# A nanobody against an AraC-type helix-turn-helix domain

The target was the DNA-binding helix-turn-helix domain of an AraC-type transcriptional regulator from Synechococcaceae. The modelled site was a largely helical surface, with hydrophobic side chains among charged ones and a short adjoining loop.

Target sequence: MQIIVKVREYFGLHFQESIDLSQLPALLGISQDCLDLSFMQARGISLSQALQEFRLNKLFAALTDQPRQGLGHAIEACGLSQTKGVVAQFEHAFGIEMPLFMLTCRRAADDRLFRQDHPNSDALVLPT

Starting binder, a 112-residue nanobody: EVQLVESGGGLVQAGGSLRLSCVASGIDVEDSFLAWYRQPPGNERDWVATIYGSSIYYADSVKGRFTVSRDNAKNTLYLQMNSLEPEDTATYYCWDDFEDIWGQGTLVTVSS

Computed backbone of the complex, before any changes:
């Protein structure tokens, strides 16, 4: 319990940066074997898998919050690399194709902008 | 470095066809997240189509008239435009979503 919280706090502070997971035991004041065993027992996944999942969740949030940014920039800003592999992991994790996800987020952002400019109108995106 | 170069634009009568090309360097079009956008005169860029892997999506205004394809050997993305209408008049751009890189654009003018 306490180890899992400390690991999540560390990921929250540093996920955008390169993280050397081999240094984490020293930062937490425990052995590597103790960290790995405790984390696997509590979460059922490795530390590297947990970091990847944390970063994918951050990517999902970043793309919904700022959908007009380029996808490669958003991936890199979340501390992820190897863009093709990340897209596949994202699609598996969230059950949606990346092109459809991005188009959906970008269309929703356009609709919000239109509705802010035309209160009480139907949500129709007009060609310009 | 990544570069995208569009070509194939020109003047065409309504009902006609054109094929645009986007030649890529620094990436493989087969593995890239690519799109076509267009900018009508005096207006903002509008999304036209997106291709990634086997997934292809089109804007409602072009469905059934425009087709995206790739030639991986030439590292080129194509936009086949059929049944052209005057409202299709625009500068057409190729975009790499992964790299956030745009081509220079190619002008398409559709006369009535």
């Amino acid at each position: 319990m306490q180890i899992i919280v400390k690991v999540r706090e560390y990921f929250g502070l540093h996920f955008q940066e390169s993280i050397d997971l081999s240094q984490l035991p020293a930062l937490l004041g425990i052995s590597q074997d103790c960290l790995d065993l405790s984390f696997m027992q509590a979460r059922g996944i490795s530390l590297s898998q947990a970091l990847q999942e944390f970063r994918l969740n951050k990517l999902f949030a970043a793309l919904t919050d700022q959908p007009r940014q380029g996808l490669g920039h958003a991936i890199e800003a979340c501390g992820l690399s190897q863009t093709k592999g990340v897209v596949a992991q994202f699609e598996h994790a969230f059950g949606i194709e990346m092109p459809l996800f991005m188009l959906t987020c970008r269309r929703a952002a356009d609709d919000r902008l239109f509705r802010q400019d035309h209160p009480n109108s139907d949500a129709l995106v007009l060609p310009t | 470095e990544v570069q995208l170069v569009e070509s194939g634009g020109g003047l065409v009568q309504a009902g006609g066809s054109l094929r645009l090309s986007c030649v890529a360097s620094g990436i493989d079009v087969e593995d890239s997240f690519l799109a076509w956008y267009r900018q009508p005169p005096g207006n903002e860029r509008d999304w036209v189509a997106t291709i990634y892997g086997s997934s292809i999506y089109y804007a409602d205004s072009v469905k059934g008239r425009f087709t995206v394809s790739r030639d991986n050997a030439k590292n080129t993305l194509y936009l086949q435009m059929n049944s052209l209408e005057p409202e299709d008049t625009a500068t057409y751009y190729c975009w790499d979503d992964f790299e956030d890189i745009w081509g220079q654009g190619t002008l398409v003018t559709v006369s009535s």

Numbering is sequential along each chain and follows no antibody scheme. Every structure and every effect on binding here was computed, not measured.

At the start, all three of the binder's complementarity-determining regions (CDRs) met the target. CDR1 reached target Leu71, Lys84, Met98 and Pro99, CDR2 lay around target Pro99, and CDR3 ran along target Leu71 and Gly72. Binder Trp47, in the framework, rested against target Leu103.

## The CDRs around target Leu71 and Pro99

The first variant changed binder Phe33 to Tyr, in CDR1, where the phenyl ring had touched target Leu71, Met98 and Pro99. The binder with this edit was predicted to fall far short of the starting design, which remained the running best. The complex could not be modelled reliably, so no contacts explained the cost of the added hydroxyl.

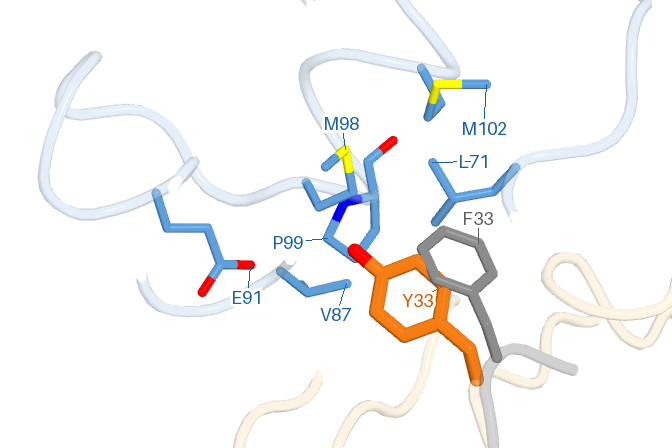
Binder Phe33 to Tyr, with the old side chain gray, the new one orange, and target residues including Leu71, Met98 and Pro99 blue. Dashes in these pictures mark polar contacts in a single prediction; the description keeps to bonds found in a majority of the models.

Next came binder Asp97 to Glu, in CDR3. The aspartate had hydrogen-bonded to the backbone of target Leu71 and formed a salt bridge with target Arg106. In the modelled complex, this variant bound more favorably, and it became the running best. Glutamate kept the salt bridge, while its backbone paired with those of target Leu71 and now Gly72. Its extra methylene may have let the main chain settle without pulling the charges apart.

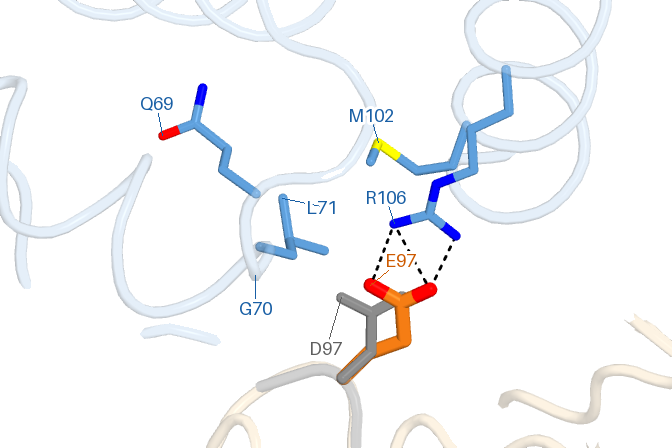
Binder Asp97 to Glu, beside target Gly70, Leu71 and Arg106.

On that background, binder Phe33 to Tyr was combined with Gly53 to Glu, in CDR2. Phe33 had lain against target Leu71, Met98 and Pro99, while Gly53 had no lasting contact. The prediction was better binding, and both edits were carried forward.

Tyr33 kept the same partners, and Glu53 found no steady one. Elsewhere, binder Ser55 met target Pro99 and binder Asp60 paired with target Arg107, while binder Trp95 left target Arg106. Binder Glu97 now bonded to the backbone of target Leu71 through its side chain instead of its main chain. Neither edit could be credited alone, but the contrast with the first variant suggested that tyrosine's effect depended on the residues at binder positions 53, 97 or both.

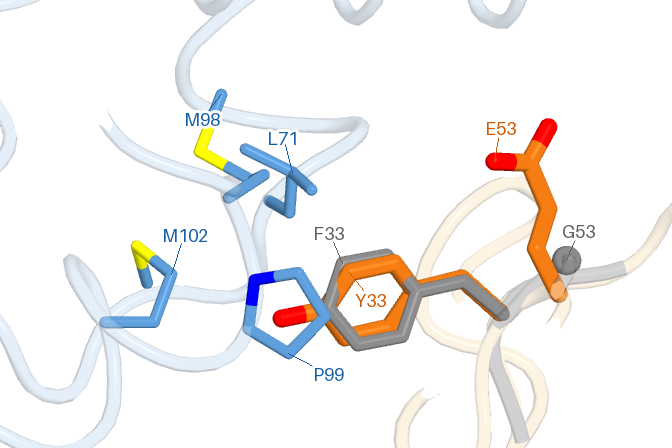
Binder Phe33 to Tyr and Gly53 to Glu, with target Leu71, Met98, Pro99 and Met102.

## CDR2 beside target Glu97

Binder Tyr57 to Ala removed a ring that had hydrogen-bonded to target Glu97 and lain across that residue, Pro99, Leu100 and Leu103. This binder was predicted to underperform the running best by a wide margin. Alanine reached only target Leu103, and binder Phe98 lost target Leu71. A methyl group probably left too much of this surface uncovered.

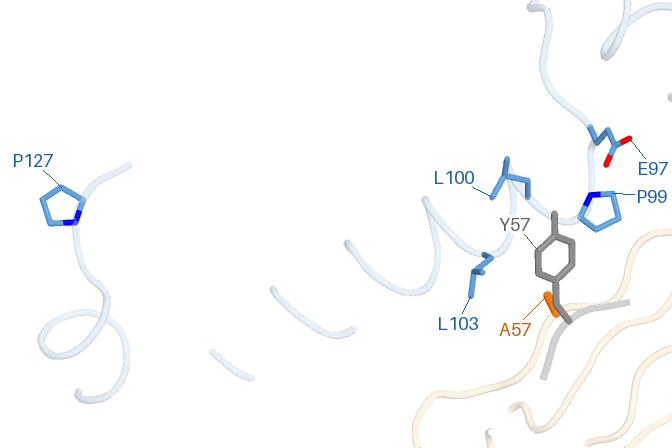
Binder Tyr57 to Ala, facing target Glu97, Pro99, Leu100 and Leu103.

Binder Ser55 to Val replaced a nearby residue that had hydrogen-bonded to target Glu97 and touched Pro99. In the modelled complex, the variant bound far less favorably than the running best. Valine made no persistent contact, binder Asp31 lost its salt bridge to target Lys84, and binder Phe98 lost target Thr83. A branched, nonpolar group likely made a poor neighbor for the target's carboxylate.

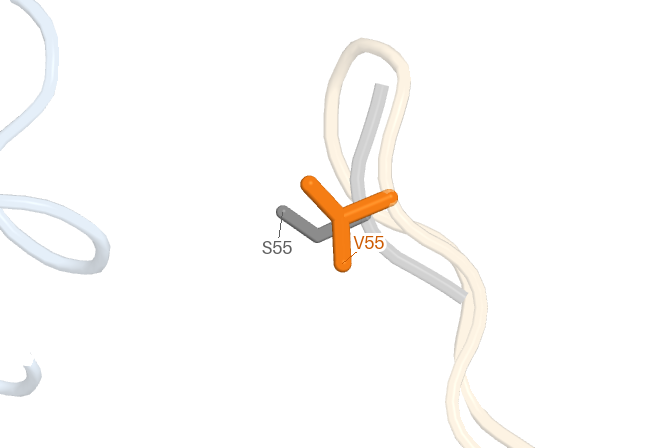
Binder Ser55 to Val, with the old binder laid onto the new pose and no target residue near enough to draw.

Binder Ser55 to Arg altered the same contact with target Glu97 and Pro99. The computed call was about even, and serine stayed. Arginine formed a salt bridge with target Glu91. Binder Trp95 regained target Arg106 and binder Glu97 regained its backbone pairing with target Leu71, but binder Tyr57 lost target Leu100 and binder Asp60 lost target Arg107. The gains and losses appeared to cancel.

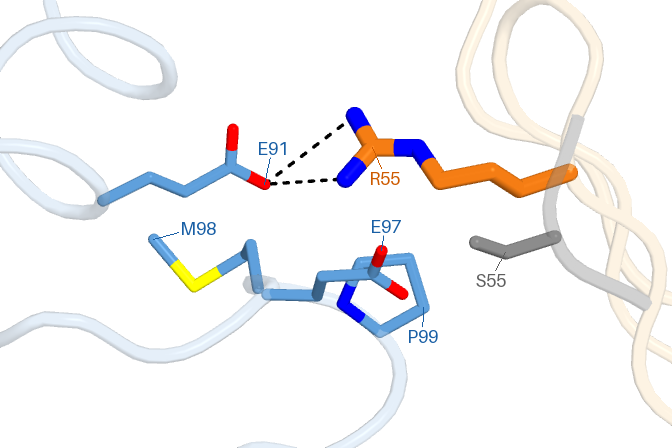
Binder Ser55 to Arg, near target Glu91, Glu97 and Pro99.

## From target Arg106 across to Val87

Binder Glu97 to Trp replaced the CDR3 residue that had bonded to the backbone of target Leu71 and Gly72 and paired with Arg106. This binder was expected to trail the running best badly, and its placement on the target was uncertain. Tryptophan could not supply the salt bridge, and its bulk may have disturbed the backbone pairing.

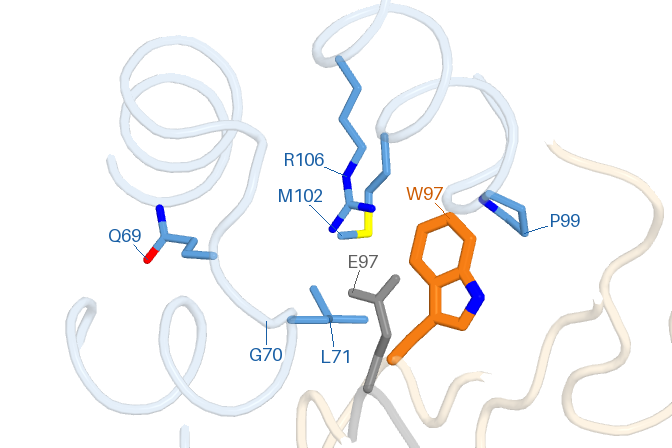
Binder Glu97 to Trp, among target Gly70, Leu71, Met102 and Arg106.

Another variant joined binder Ser55 to Pro with Phe98 to Asn, in CDR3. The serine had met target Glu97 and Pro99, and the phenylalanine had covered target Leu71, Thr83 and Val87. Modelled binding was far less favorable than for the running best, with no dependable arrangement of the complex. Losing the hydroxyl, constraining CDR2 or removing the ring could each have contributed.

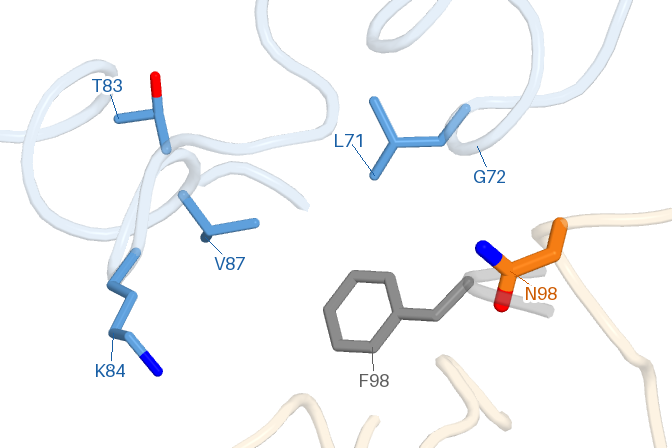
Binder Phe98 to Asn, with target Leu71, Thr83 and Val87.

Binder Tyr33 to Arg came together with Tyr52 to Phe, in CDR2. Tyr33 had touched target Leu71, Met98 and Pro99, and Tyr52 had touched target Val87 and Pro99. The prediction was far worse than for the running best. The binder docked differently, with Arg33 salt-bridged to target Glu53 yet pressed against the like-charged target Arg43, and Phe52 only grazing target Glu53. Placing a charge on a hydrophobic patch was a plausible cause, though neither edit was tested alone.

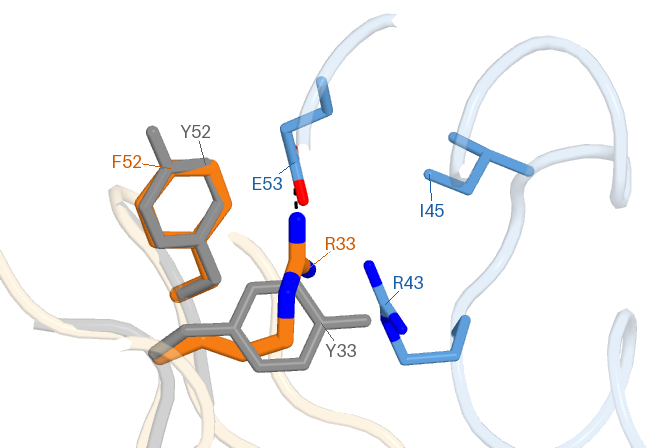
Binder Tyr33 to Arg and Tyr52 to Phe, with the old binder laid onto the new pose near target Arg43, Ile45 and Glu53.

Binder Tyr52 to His changed the ring lying against target Val87 and Pro99. This binder was predicted to underperform the running best. Histidine held Pro99 but lost Val87. Among other shifts, binder Glu97 gained target Met102, binder Trp95 traded target Gly70 for Arg106, and binder Asp60 lost its salt bridge. The smaller, more polar ring probably spanned the hydrophobic patch less well.

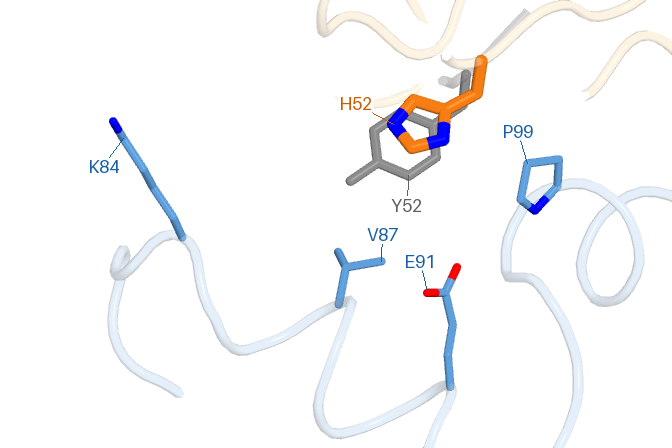
Binder Tyr52 to His, beside target Lys84, Val87, Glu91 and Pro99.

Binder Glu97 to Tyr again replaced the partner of target Arg106 and of the Leu71 and Gly72 backbone. Its computed binding was far less favorable than that of the running best, and no trustworthy pose emerged. As with tryptophan, a neutral aromatic group seemed unable to do the work of a carboxylate.

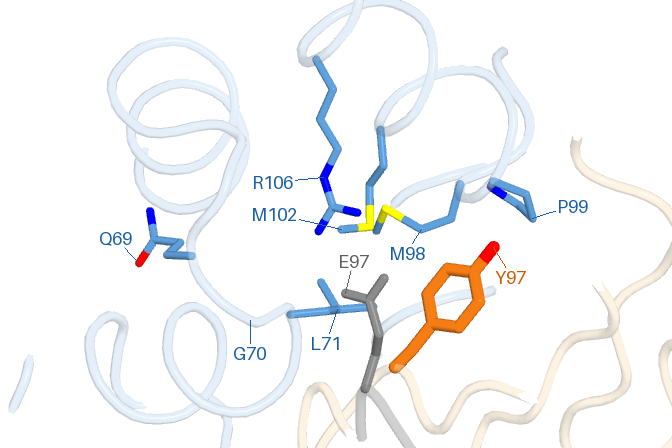
Binder Glu97 to Tyr, with target Gly70, Leu71, Met102 and Arg106.

## The rings against target Pro99 and Val87

Binder Tyr57 to Asn put a short amide where the ring had met target Glu97, Pro99, Leu100 and Leu103. The computed call was worse than the running best. Asparagine merely brushed target Pro99. Although the penalty was milder than for alanine, hydrogen-bonding groups apparently helped little without tyrosine's reach.

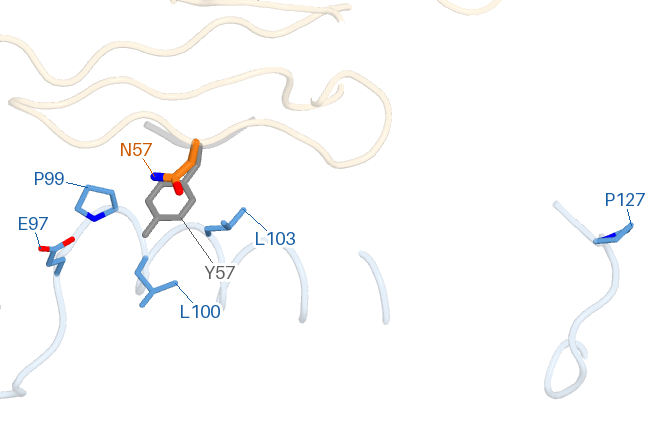
Binder Tyr57 to Asn, opposite target Glu97, Pro99, Leu100 and Leu103.

Binder Phe98 to Leu swapped one hydrophobic side chain for another against target Leu71, Thr83 and Val87. This binder was predicted to fall far below the running best. Leucine kept Leu71 and Val87 but lost Thr83, and the pose shifted. Binder Ser55 left target Pro99, and binder Glu97 lost its hydrogen bond to target Leu71. The ring's size and flat shape probably helped seat the whole binder.

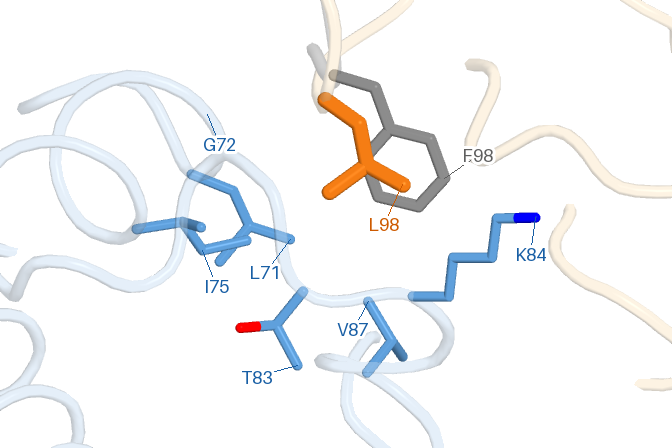
Binder Phe98 to Leu, among target Leu71, Gly72, Thr83 and Val87.

Binder Tyr52 to Leu placed an aliphatic group where the ring had touched target Val87 and Pro99. Modelled binding was far less favorable than for the running best, and the binder could not be placed with confidence. Since histidine had cost less, a flat ring or its polar group may have mattered more here than hydrophobicity alone.

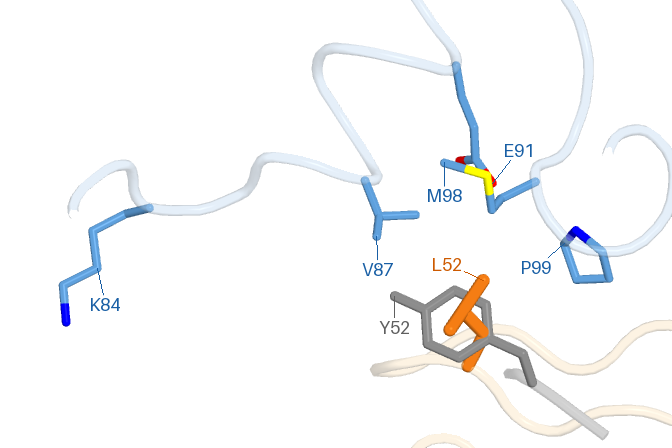
Binder Tyr52 to Leu, near target Val87, Met98 and Pro99.

## The flanks at target Gly70 and Glu97

Binder Asp100 to Val changed a CDR3 residue that had made no consistent target contact. The prediction was better binding, and this variant became the running best. Valine nestled against target Gly70, Gly72 and His73. Binder Glu97 recovered its backbone pairing with target Leu71, although binder Ser55 lost target Pro99 and binder Asp60 lost target Arg107. Glycines leave the main chain exposed, and a compact nonpolar group likely fitted closely against it.

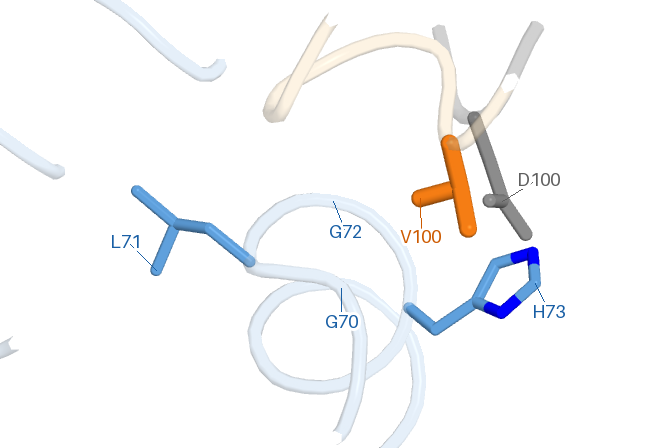
Binder Asp100 to Val, beside target Gly70, Leu71, Gly72 and His73.

Binder Tyr57 to His followed, at the residue that had hydrogen-bonded to target Glu97 and covered Pro99, Leu100 and Leu103. This binder was predicted to underperform the new running best greatly. Histidine touched target Glu97 and Pro99 but lost the hydrogen bond and the leucines. Binder Asp31 also lost its bridge to target Lys84, and binder Phe98 lost target Thr83. Aromatic character without tyrosine's length seemed insufficient.

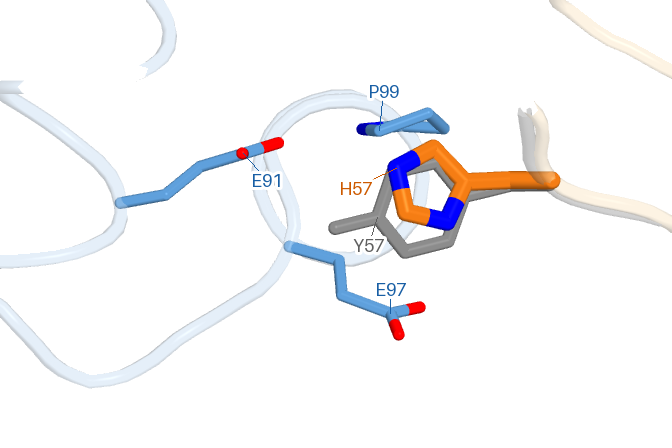
Binder Tyr57 to His, with the old binder laid onto the new pose near target Glu91, Glu97 and Pro99.

Binder Val100 to Glu put an acid where valine had touched target Gly70, Gly72 and His73. This variant was predicted to bind less favorably than the running best. Glutamate touched target Gly70 and hydrogen-bonded to the backbone of Leu71, Gly72 and His73. However, binder Glu97 lost its own hydrogen bonds to that stretch, and binder Glu53 came close to the like-charged target Glu91. The new bonds probably displaced existing ones instead of adding to them.

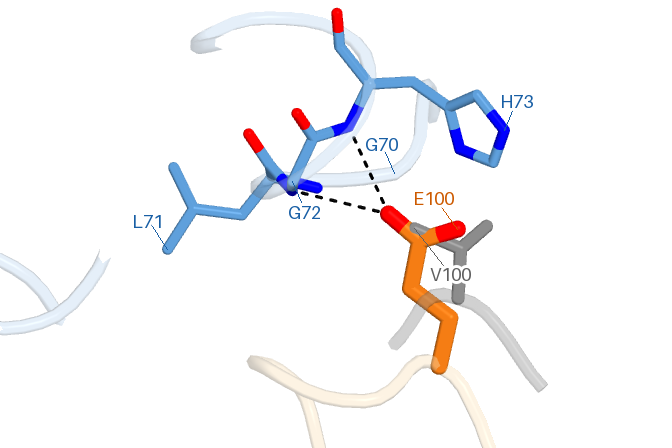
Binder Val100 to Glu, with target Gly70, Leu71, Gly72 and His73.

## The whole interface

The overall best design carried Phe33 to Tyr, Gly53 to Glu, Asp97 to Glu and Asp100 to Val. It was predicted to bind far better than the start, with a confidently modelled interface. In that model, binder Glu53 joined Asp31 in pairing with target Lys84, a contact not seen when the edit first appeared, and binder Tyr37, in the framework, hydrogen-bonded to target Arg106.

Final sequence: EVQLVESGGGLVQAGGSLRLSCVASGIDVEDSYLAWYRQPPGNERDWVATIYESSIYYADSVKGRFTVSRDNAKNTLYLQMNSLEPEDTATYYCWDEFEVIWGQGTLVTVSS

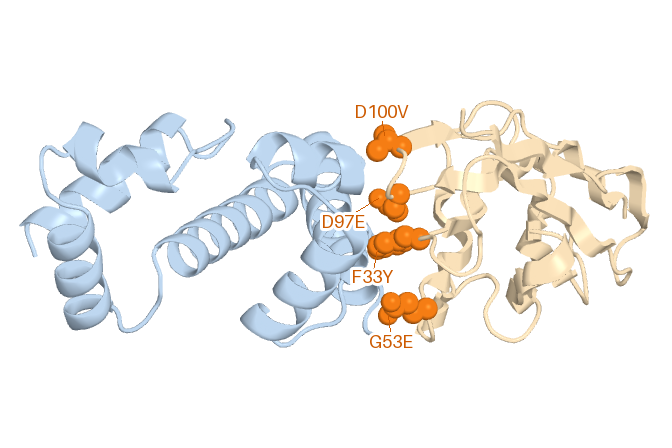
The final complex, with the target pale blue, the binder pale orange and side chains that differ from the start as orange spheres.

The predictions favored aromatic cover over the target's hydrophobic surface: binder Tyr52 on target Val87 and Pro99, binder Tyr57 reaching from target Glu97 to Leu103, and binder Phe98 on target Leu71, Thr83 and Val87. Binder position 33 also held a ring, with tyrosine succeeding only alongside binder Glu53 and Glu97.

Around those rings, they favored glutamate at binder position 97, linking target Arg106 to the Leu71 and Gly72 backbone, and a compact nonpolar residue over an acid at binder position 100. Binder position 55 suited a polar partner for a target glutamate, either serine or arginine. The changes to avoid, by these predictions, were smaller side chains at binder positions 52, 57 and 98, aromatic bulk at 97, valine at 55, and a glutamate at 100 that competed for backbone already engaged.